A phenylalanine stands on one strand of the target, a DUF3617 family protein from Alphaproteobacteria, offering a large aromatic ring in a site that also holds charged and polar side chains. The binder is a 116-residue nanobody, numbered sequentially along its chain. All structures and changes in binding here come from computation, not experiment.

Target: MRVKTVAFFALSTSLLSAGVFCGTASADDETVLMQLYGQRSWYMSCEIEQADGDRIASRERGRGAESFGRIAAQSVEFGLCDYSVAENGMLRVTLMLDDSTLDCPFTITEDGLCRAYFSGGSTGSFTLQPVSVTGSDTGS

Starting nanobody: EVQLVESGGGLVQAGGSLRLFCAASGFTISSYITAWLRQAPGKRREWVALIKSDGKTYYADSVKDRFTISRDNAKNTVSLQMNSLKPEDTAIYFCARADGHQFGLWGQGTQVTVSS

The two are predicted to dock like this:
């Protein structure tokens, strides 16, 4: 069974129902905001305000040798994420900024990805903020 | 000598009020994003309230309409007015400053205990 999920209200899925009676404005409009890859135990918790004022609370965690996670959101106005990584672990965070006005809170890697590596024992927090009006889509 | 110091924590009965203060030294607090976060025993740290340099404020759903974050630029402080307190609000409360997108400066925390 396949469930259409609206990411605006803490629902997220890449799956679409076969019975498309509640038509979506965009059929694949599930926007992955954040891709997570980690080793051992890790945790990511984000509270995200979308441009319409709705807020999404998303939590992802991993255990074992390797694990993956995803956080979905659209039209991010502001967000605050908390993370922790076990002493023997690691967490790689990639922000998907293709259709977003978000400023990268990390370093843009040489391959053009907004990506961070958090080492074992790390805890911390970061914000998700839109770029300034003049810089939202610049290729500077 | 850059630091944040929280104060104003204590024991209060459910339904009561408490005001926390976060005093900044070594920098101008209004030039940064300041947040209050909390951590209850056995739980992960969660954000509570945030004030941006332009004065815009944000609140977690669990505290919206009960807590108010404000800034006093003359005293170089951020405060958190907490009303209608519940036992679930019991935690260590931290203030933190963002440097860009990262929270790199933290206070030591102040304990808030809400009894029924």
């Amino acid at each position: 069974m396949r469930v259409k999920t609206v990411a605006f209200f803490a629902l997220s899925t890449s799956l679409l129902s076969a019975g498309v009676f509640c038509g979506t404005a965009s059929a694949d409009d599930e926007t992955v905001l954040m891709q997570l890859y980690g080793q051992r135990s890790w945790y990511m918790s984000c509270e995200i305000e979308q441009a319409d004022g709705d807020r999404i609370a998303s939590r992802e965690r991993g255990r074992g040798a390797e694990s993956f996670g995803r956080i979905a959101a659209q039209s991010v106005e502001f967000g605050l994420c908390d993370y922790s990584v076990a002493e023997n672990g690691m967490l790689r965070v990639t922000l998907m900024l293709d259709d977003s006005t978000l400023d990268c809170p990390f370093t843009i890697t040489e391959d053009g990805l907004c990506r961070a590596y958090f080492s074992g024992g790390s805890t911390g927090s970061f914000t998700l903020q839109p770029v300034s009006v003049t810089g939202s889509d610049t290729g500077s | 000598e850059v630091q944040l110091v929280e104060s104003g924590g204590g024991l209060v009965q459910a339904g009561g009020s408490l005001r926390l203060f976060c005093a900044a030294s070594g920098f101008t607090i209004s030039s940064y994003i300041t947040a209050w976060l909390r951590q209850a025993p056995g739980k992960r740290r969660e954000w509570v309230a945030l004030i941006k340099s332009d004065g815009k404020t944000y609140y977690a759903d669990s505290v919206k309409d009960r807590f108010t974050i404000s800034r006093d630029n003359a005293k170089n402080t951020v405060s958190l007015q907490m009303n209608s307190l519940k036992p679930e609000d019991t935690a260590i409360y931290f203030c933190a400053r963002a440097d860009g997108h990262q929270f790199g400066l933290w206070g030591q925390g102040t304990q808030v205990t809400v009894s029924s």

At the outset, the binder's Leu50 and Tyr58 rest on that ring, target Phe78, while its His101 and Phe103 lie along target Thr127. Each round mutates the binder and compares it with the baseline, the best design so far.

Problem: What does Leu50Phe + Tyr58Gln + Gln102Leu do, spanning CDR2 and CDR3?

Solution: It underperforms the starting design in silico. Leu50 and Tyr58 lie against target Phe78, whereas Gln102 only grazes the target. The variant cannot be placed reliably, and no single mutation can be blamed.

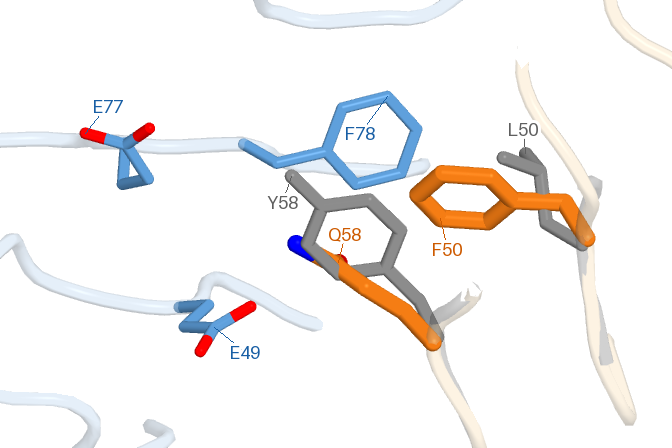
Tyr58Gln and Leu50Phe are overlaid on the earlier pose near Glu49 and Phe78, with old side chains gray, new ones orange and target residues blue. Throughout, dashed lines are the polar contacts of just the one model drawn; the text goes by what most predictions agree on, which may be fewer bonds.

Problem: How does Ile33Phe fare in CDR1?

Solution: The variant is more likely to bind, by the model, and becomes the baseline. Isoleucine only brushes target Gln129, but phenylalanine packs against both Gln129 and Phe78, and binder Leu50 gains target Leu80. Better nonpolar coverage probably explains the improvement.

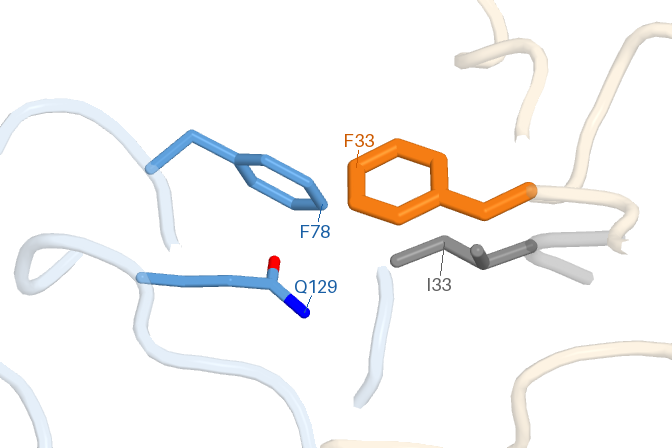
Ile33Phe is shown with target Phe78 and Gln129.

Problem: What follows from Phe103Leu in CDR3?

Solution: The design underperforms badly in silico. The ring rests on target Leu80 and Ser125, and with leucine no dependable pose emerges. This baseline seems to need the larger side chain.

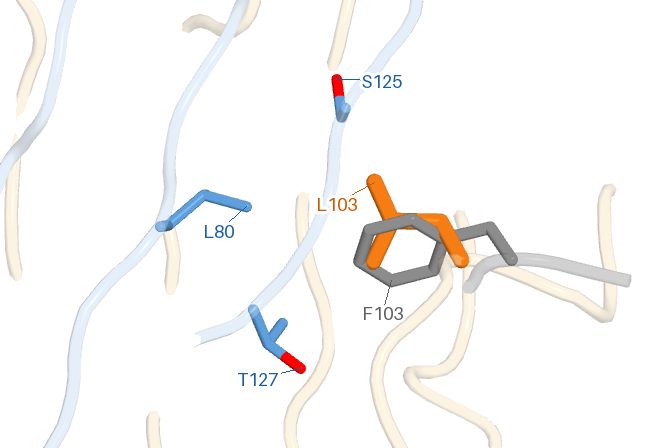
Phe103Leu appears beside target Leu80, Ser125 and Thr127.

Problem: What about Tyr58Trp + Gln102Phe + Phe103Leu, in CDR2 and CDR3?

Solution: The trio outperforms the baseline in silico and is carried forward. The pose shifts. Trp58 gives up tyrosine's hydrogen bond to target Glu49 but spreads over Glu47, Arg55, Phe78 and Leu80. Phe102 trades a hydrogen bond to the backbone of target Pro105 for packing on Pro105, Phe106, Phe118 and Phe126. Leu103 pairs backbone to backbone with target Ser125. Since Phe103Leu alone is harmful, its effect probably depends on the new rings, though this round cannot divide the credit.

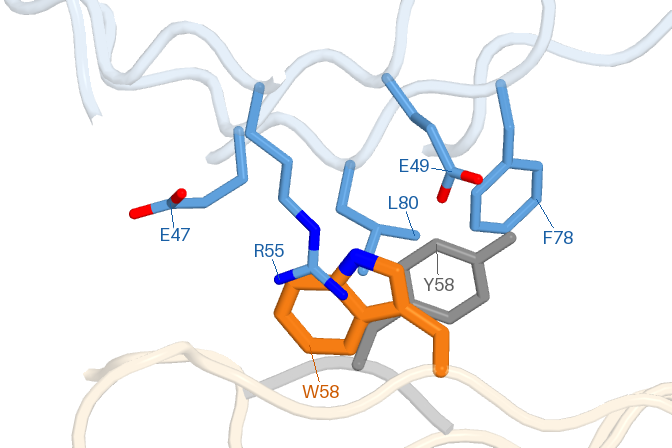
Tyr58Trp is drawn with target Glu47, Glu49, Arg55, Phe78 and Leu80.

Problem: How does Leu50Phe + His101Phe + Phe102Leu, again in CDR2 and CDR3, compare?

Solution: By the model, it is far less likely to bind, and its placement is uncertain. The mutations remove the histidine that hydrogen-bonds to target Asp103 and Thr127, shrink the side chain among the target's phenylalanines, and add bulk beside Phe78. Any could contribute.

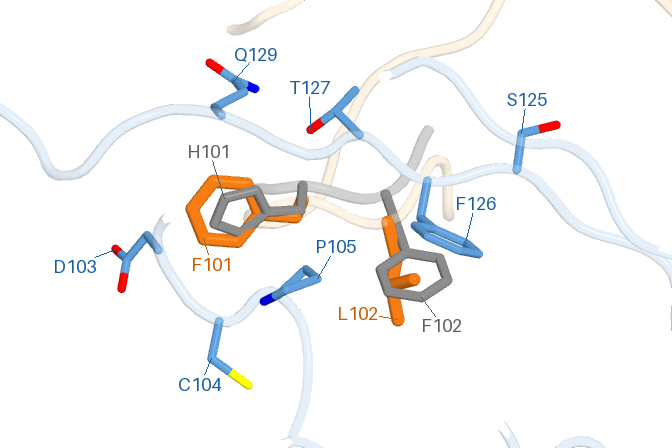
His101Phe and Phe102Leu are shown near target Asp103, Pro105, Phe126 and Thr127.

Problem: What happens with Phe33Asn + Leu50Val + His101Asn, one in each CDR?

Solution: In silico, the variant underperforms by a wide margin. Asn33 hydrogen-bonds to target Gln129 instead of packing on it, and Val50 exchanges Phe78 for Leu80. Asn101 bonds to target Asp103, Thr127 and Gln129 but no longer packs on Asp103, while binder Phe102 loses Pro105. The new hydrogen bonds apparently cannot repay the lost packing.

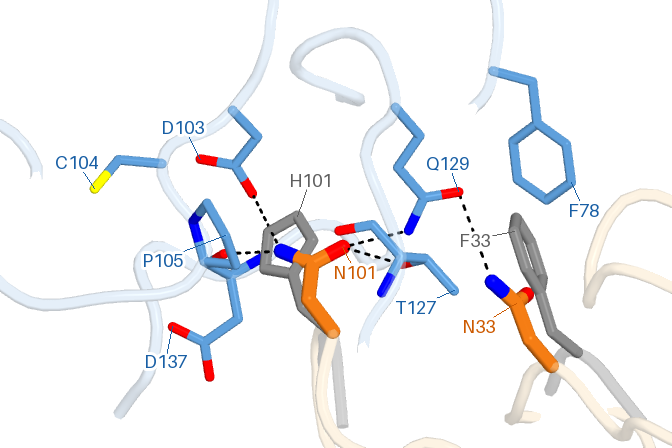
His101Asn and Phe33Asn appear with target Asp103, Thr127 and Gln129.

Problem: What is the effect of Phe33Leu in CDR1?

Solution: Leucine outperforms phenylalanine in silico, giving a new baseline. It only skims target Thr127 and Gln129, where the ring packs on Gln129. Binder Leu50 regains target Leu80, but Trp58 loses Glu47 and His101 loses Gln129. These contacts do not clearly explain the gain.

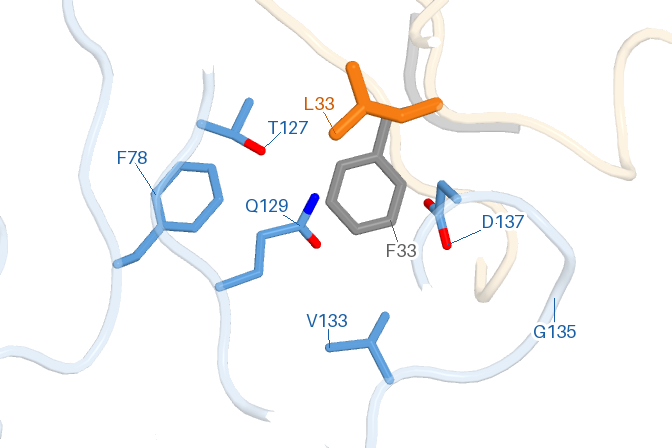
Phe33Leu is shown near target Phe78, Thr127 and Gln129.

Problem: How does Leu103Pro play out in CDR3?

Solution: The model rates it much less likely to bind. Proline has no backbone NH to donate, which plausibly explains why the pairing with target Ser125 disappears. The pose shifts, and binder His101 loses target Asp103 and its backbone pairing with Thr127. A new salt bridge from binder Lys52 to target Glu49 does not rescue it.

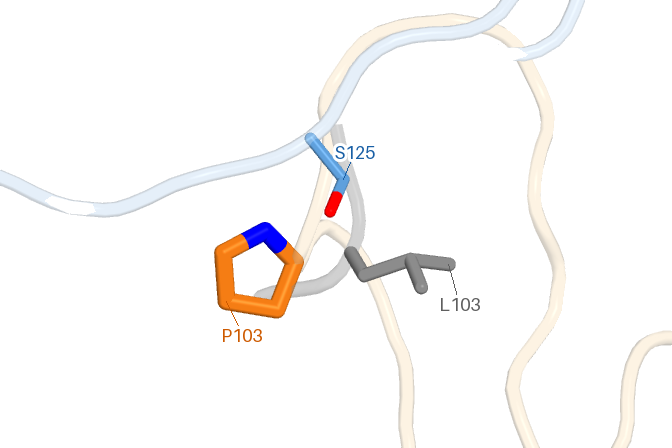
Leu103Pro is drawn beside target Ser125.

Problem: What does His101Thr do in the same loop?

Solution: It underperforms sharply in silico. Threonine keeps the backbone pairing with target Thr127 and the packing on Pro105, but loses all contact with Asp103 and a hydrogen bond to the Thr127 backbone. It is probably too short to bridge these partners as histidine does.

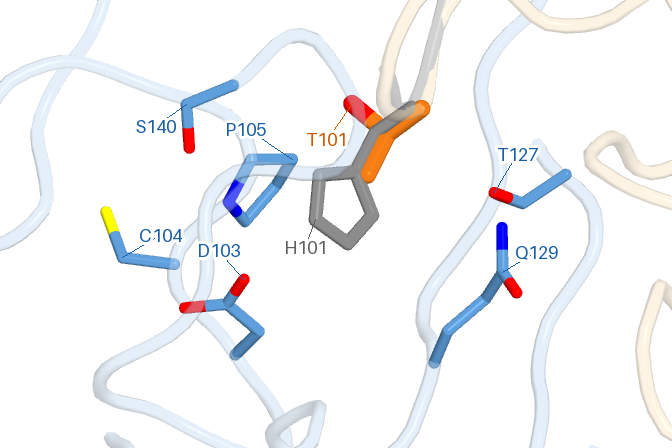
His101Thr appears with target Asp103, Pro105 and Thr127.

Problem: What comes of Trp58Tyr in CDR2?

Solution: Binding becomes far less likely, by the model. Tyrosine packs on target Glu49 and Phe78, leaving Arg55 and Leu80, and the binder's framework Trp47 loses target Asp82 and Ser125. This isolates the value of tryptophan, whose broader ring seems to span the strands better.

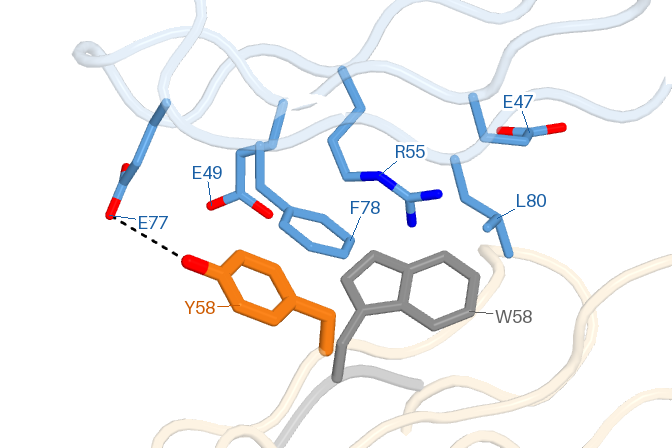
Trp58Tyr is shown with target Glu49, Arg55, Phe78 and Leu80.

Problem: How does Leu33Arg fare in CDR1?

Solution: Arginine underperforms heavily in silico, with no trustworthy pose. Although leucine touches target Thr127 and Gln129 only lightly, a long, charged replacement may be hard to accommodate so near Phe78.

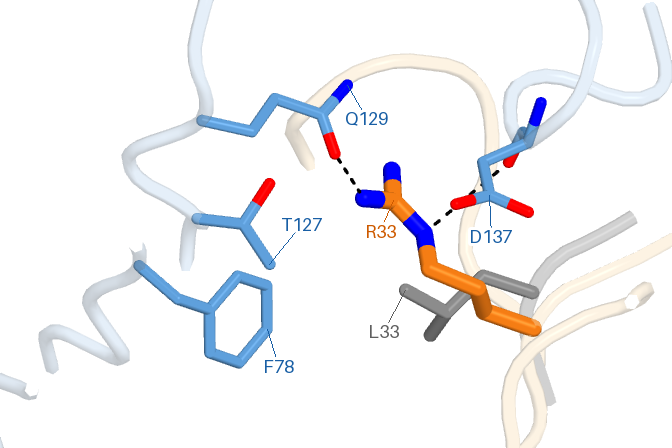
Leu33Arg is drawn near target Phe78, Thr127 and Gln129.

Problem: And Tyr32Pro, one position earlier?

Solution: The variant is less likely to bind, by the model. Tyrosine grazes target Asp137, and proline grazes Gln129. Elsewhere some packing is gained, but binder Arg45 loses its hydrogen bond to target Ser125, and His101 its bond to the Thr127 backbone. Proline may act indirectly by reshaping the loop.

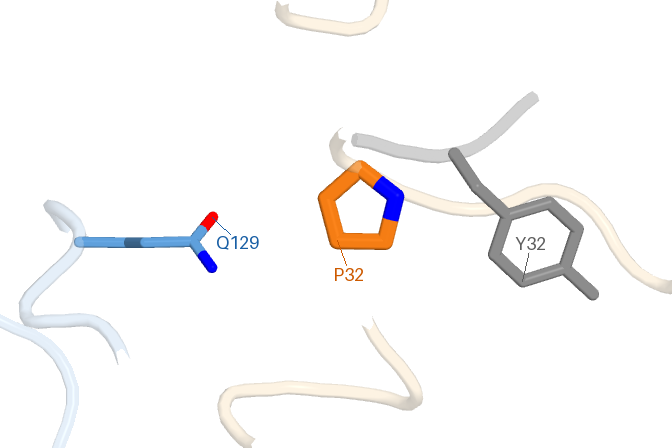
Tyr32Pro appears near target Gln129, with the old binder overlaid on the new pose.

Problem: What results from Ser31Trp + Tyr32Arg + Leu103Val, in CDR1 and CDR3?

Solution: The combination greatly underperforms in silico. The backbone hydrogen bond from Ser31 to target Ser136 disappears, and neither new CDR1 residue holds a lasting contact. Val103 keeps leucine's contacts with target Ser125. The cause is unclear from these changes.

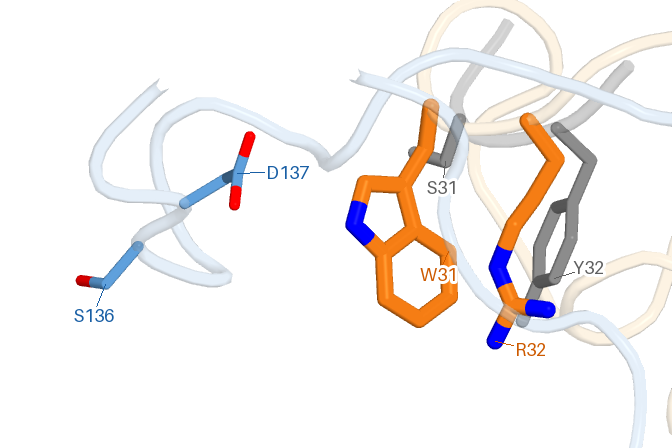
Tyr32Arg and Ser31Trp are shown with target Ser136 and Asp137.

Problem: How does Ser31Val + Leu33Trp + Ser53Asp, in CDR1 and CDR2, compare?

Solution: It roughly matches the baseline in silico and is not kept. Val31 loses target Ser136, Trp33 packs on Thr127 and Gln129, and position 53 stays peripheral. Binder Arg45 gains a salt bridge to target Asp82, while Leu50 loses Phe78. Gains and losses may cancel.

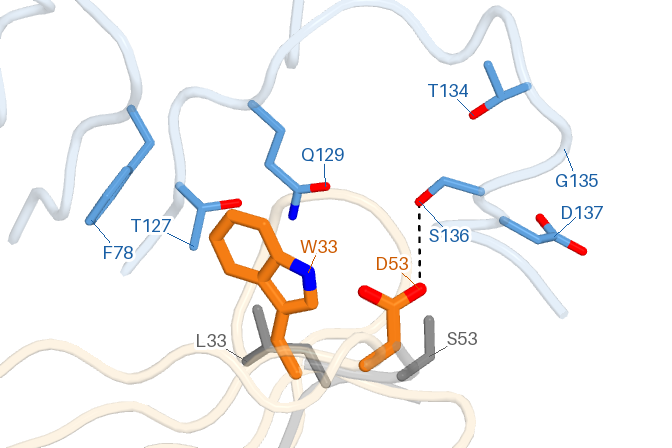
Leu33Trp and Ser53Asp appear near target Thr127, Gln129, Thr134 and Asp137.

Problem: What does Trp58Asp do in CDR2?

Solution: By the model, the design is much less likely to bind, and it finds no reliable pose. Aspartate cannot cover target Arg55, Phe78 and Leu80 as tryptophan does, and nearby Glu47 and Glu49 may repel it.

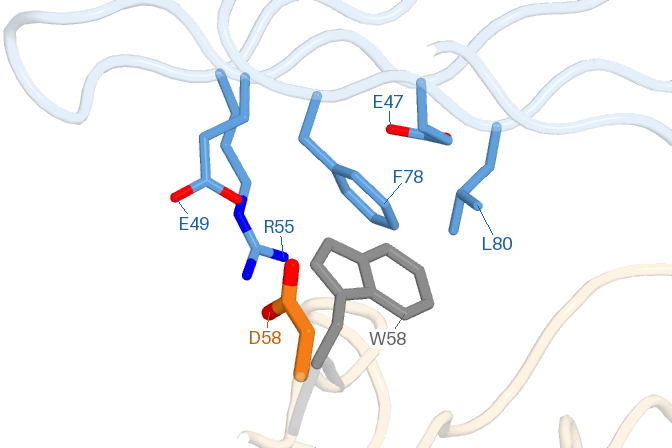
Trp58Asp is overlaid on the earlier pose beside target Glu47, Glu49, Arg55, Phe78 and Leu80.

Problem: What is the effect of Phe102Tyr in CDR3?

Solution: It underperforms severely in silico. Tyrosine still packs on target Phe106, Phe118 and Phe126 but loses Pro105. Its hydroxyl gains no hydrogen bond, so burying a polar group in this greasy cluster is the likely cost.

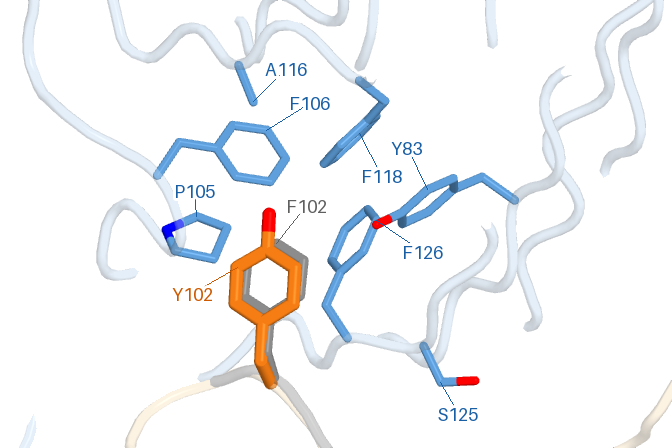
Phe102Tyr is drawn with target Pro105, Phe106, Phe118 and Phe126.

Problem: How does Ser31His fare in CDR1?

Solution: It is about as likely to bind, by the model, so the baseline stands. The backbone bond to target Ser136 gives way to glancing contact with Asp137 and Gly139, suggesting that this bond matters little.

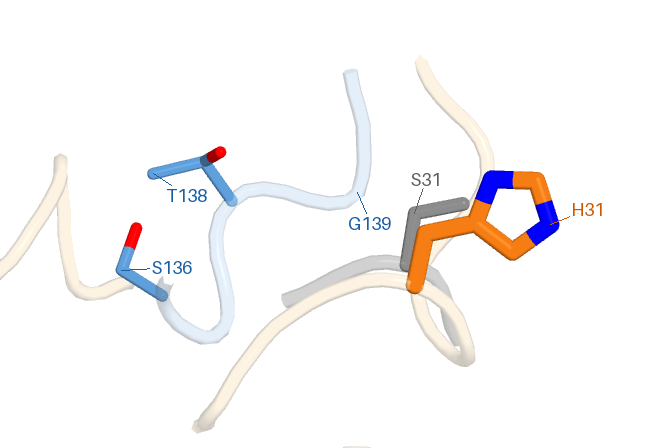
Ser31His appears near target Ser136, Thr138 and Gly139.

Problem: What follows from Leu50Thr in CDR2?

Solution: Threonine underperforms leucine by a large margin in silico. It keeps target Phe78 but loses Leu80, while binder Trp47 loses target Asp82 and Ser125, and Lys52 loses Phe78. A shorter, more polar side chain seems to fill this nonpolar spot poorly, despite new contacts elsewhere.

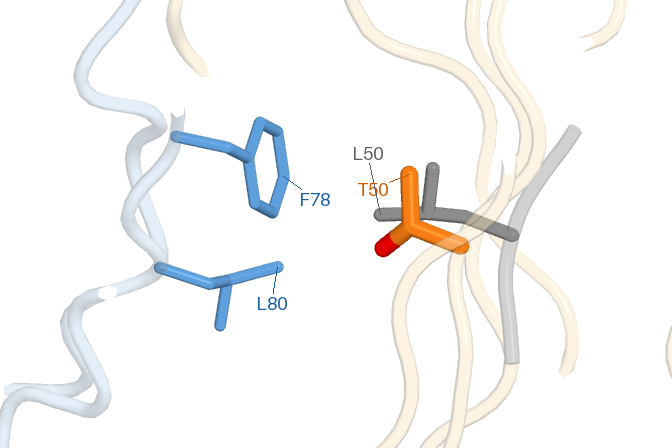
Leu50Thr is shown with target Phe78 and Leu80.

The best design overall carries Ile33Leu + Tyr58Trp + Gln102Phe + Phe103Leu. It far outperforms the start in silico, and its interface is modelled with confidence.

Final nanobody: EVQLVESGGGLVQAGGSLRLFCAASGFTISSYLTAWLRQAPGKRREWVALIKSDGKTWYADSVKDRFTISRDNAKNTVSLQMNSLKPEDTAIYFCARADGHFLGLWGQGTQVTVSS

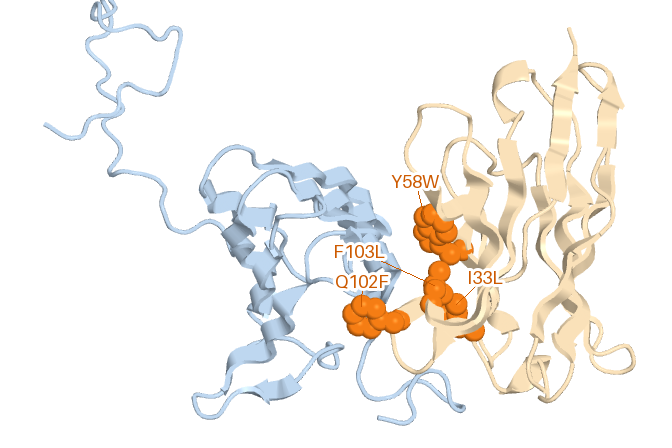
The whole final complex has the target in pale blue, the binder in pale orange and the mutated side chains as orange spheres.

The predictions favor a binder that covers two nonpolar patches on this target. Target Phe78 and Leu80 are best served by leucine at binder position 50 and tryptophan at 58, which also reaches Arg55. The target's Pro105, Phe106, Phe118 and Phe126 cluster prefers phenylalanine at 102. Beside it, histidine at 101 links target Asp103 and Thr127, and leucine at 103 pairs its backbone with Ser125, although that leucine is favored only in the company of Trp58 and Phe102. Position 33 does best with leucine, while 31 appears tolerant.

The predictions disfavor proline at 32 or 103, arginine at 33, threonine at 50 or 101, a smaller ring or an acid at 58, and a hydroxyl on the ring at 102.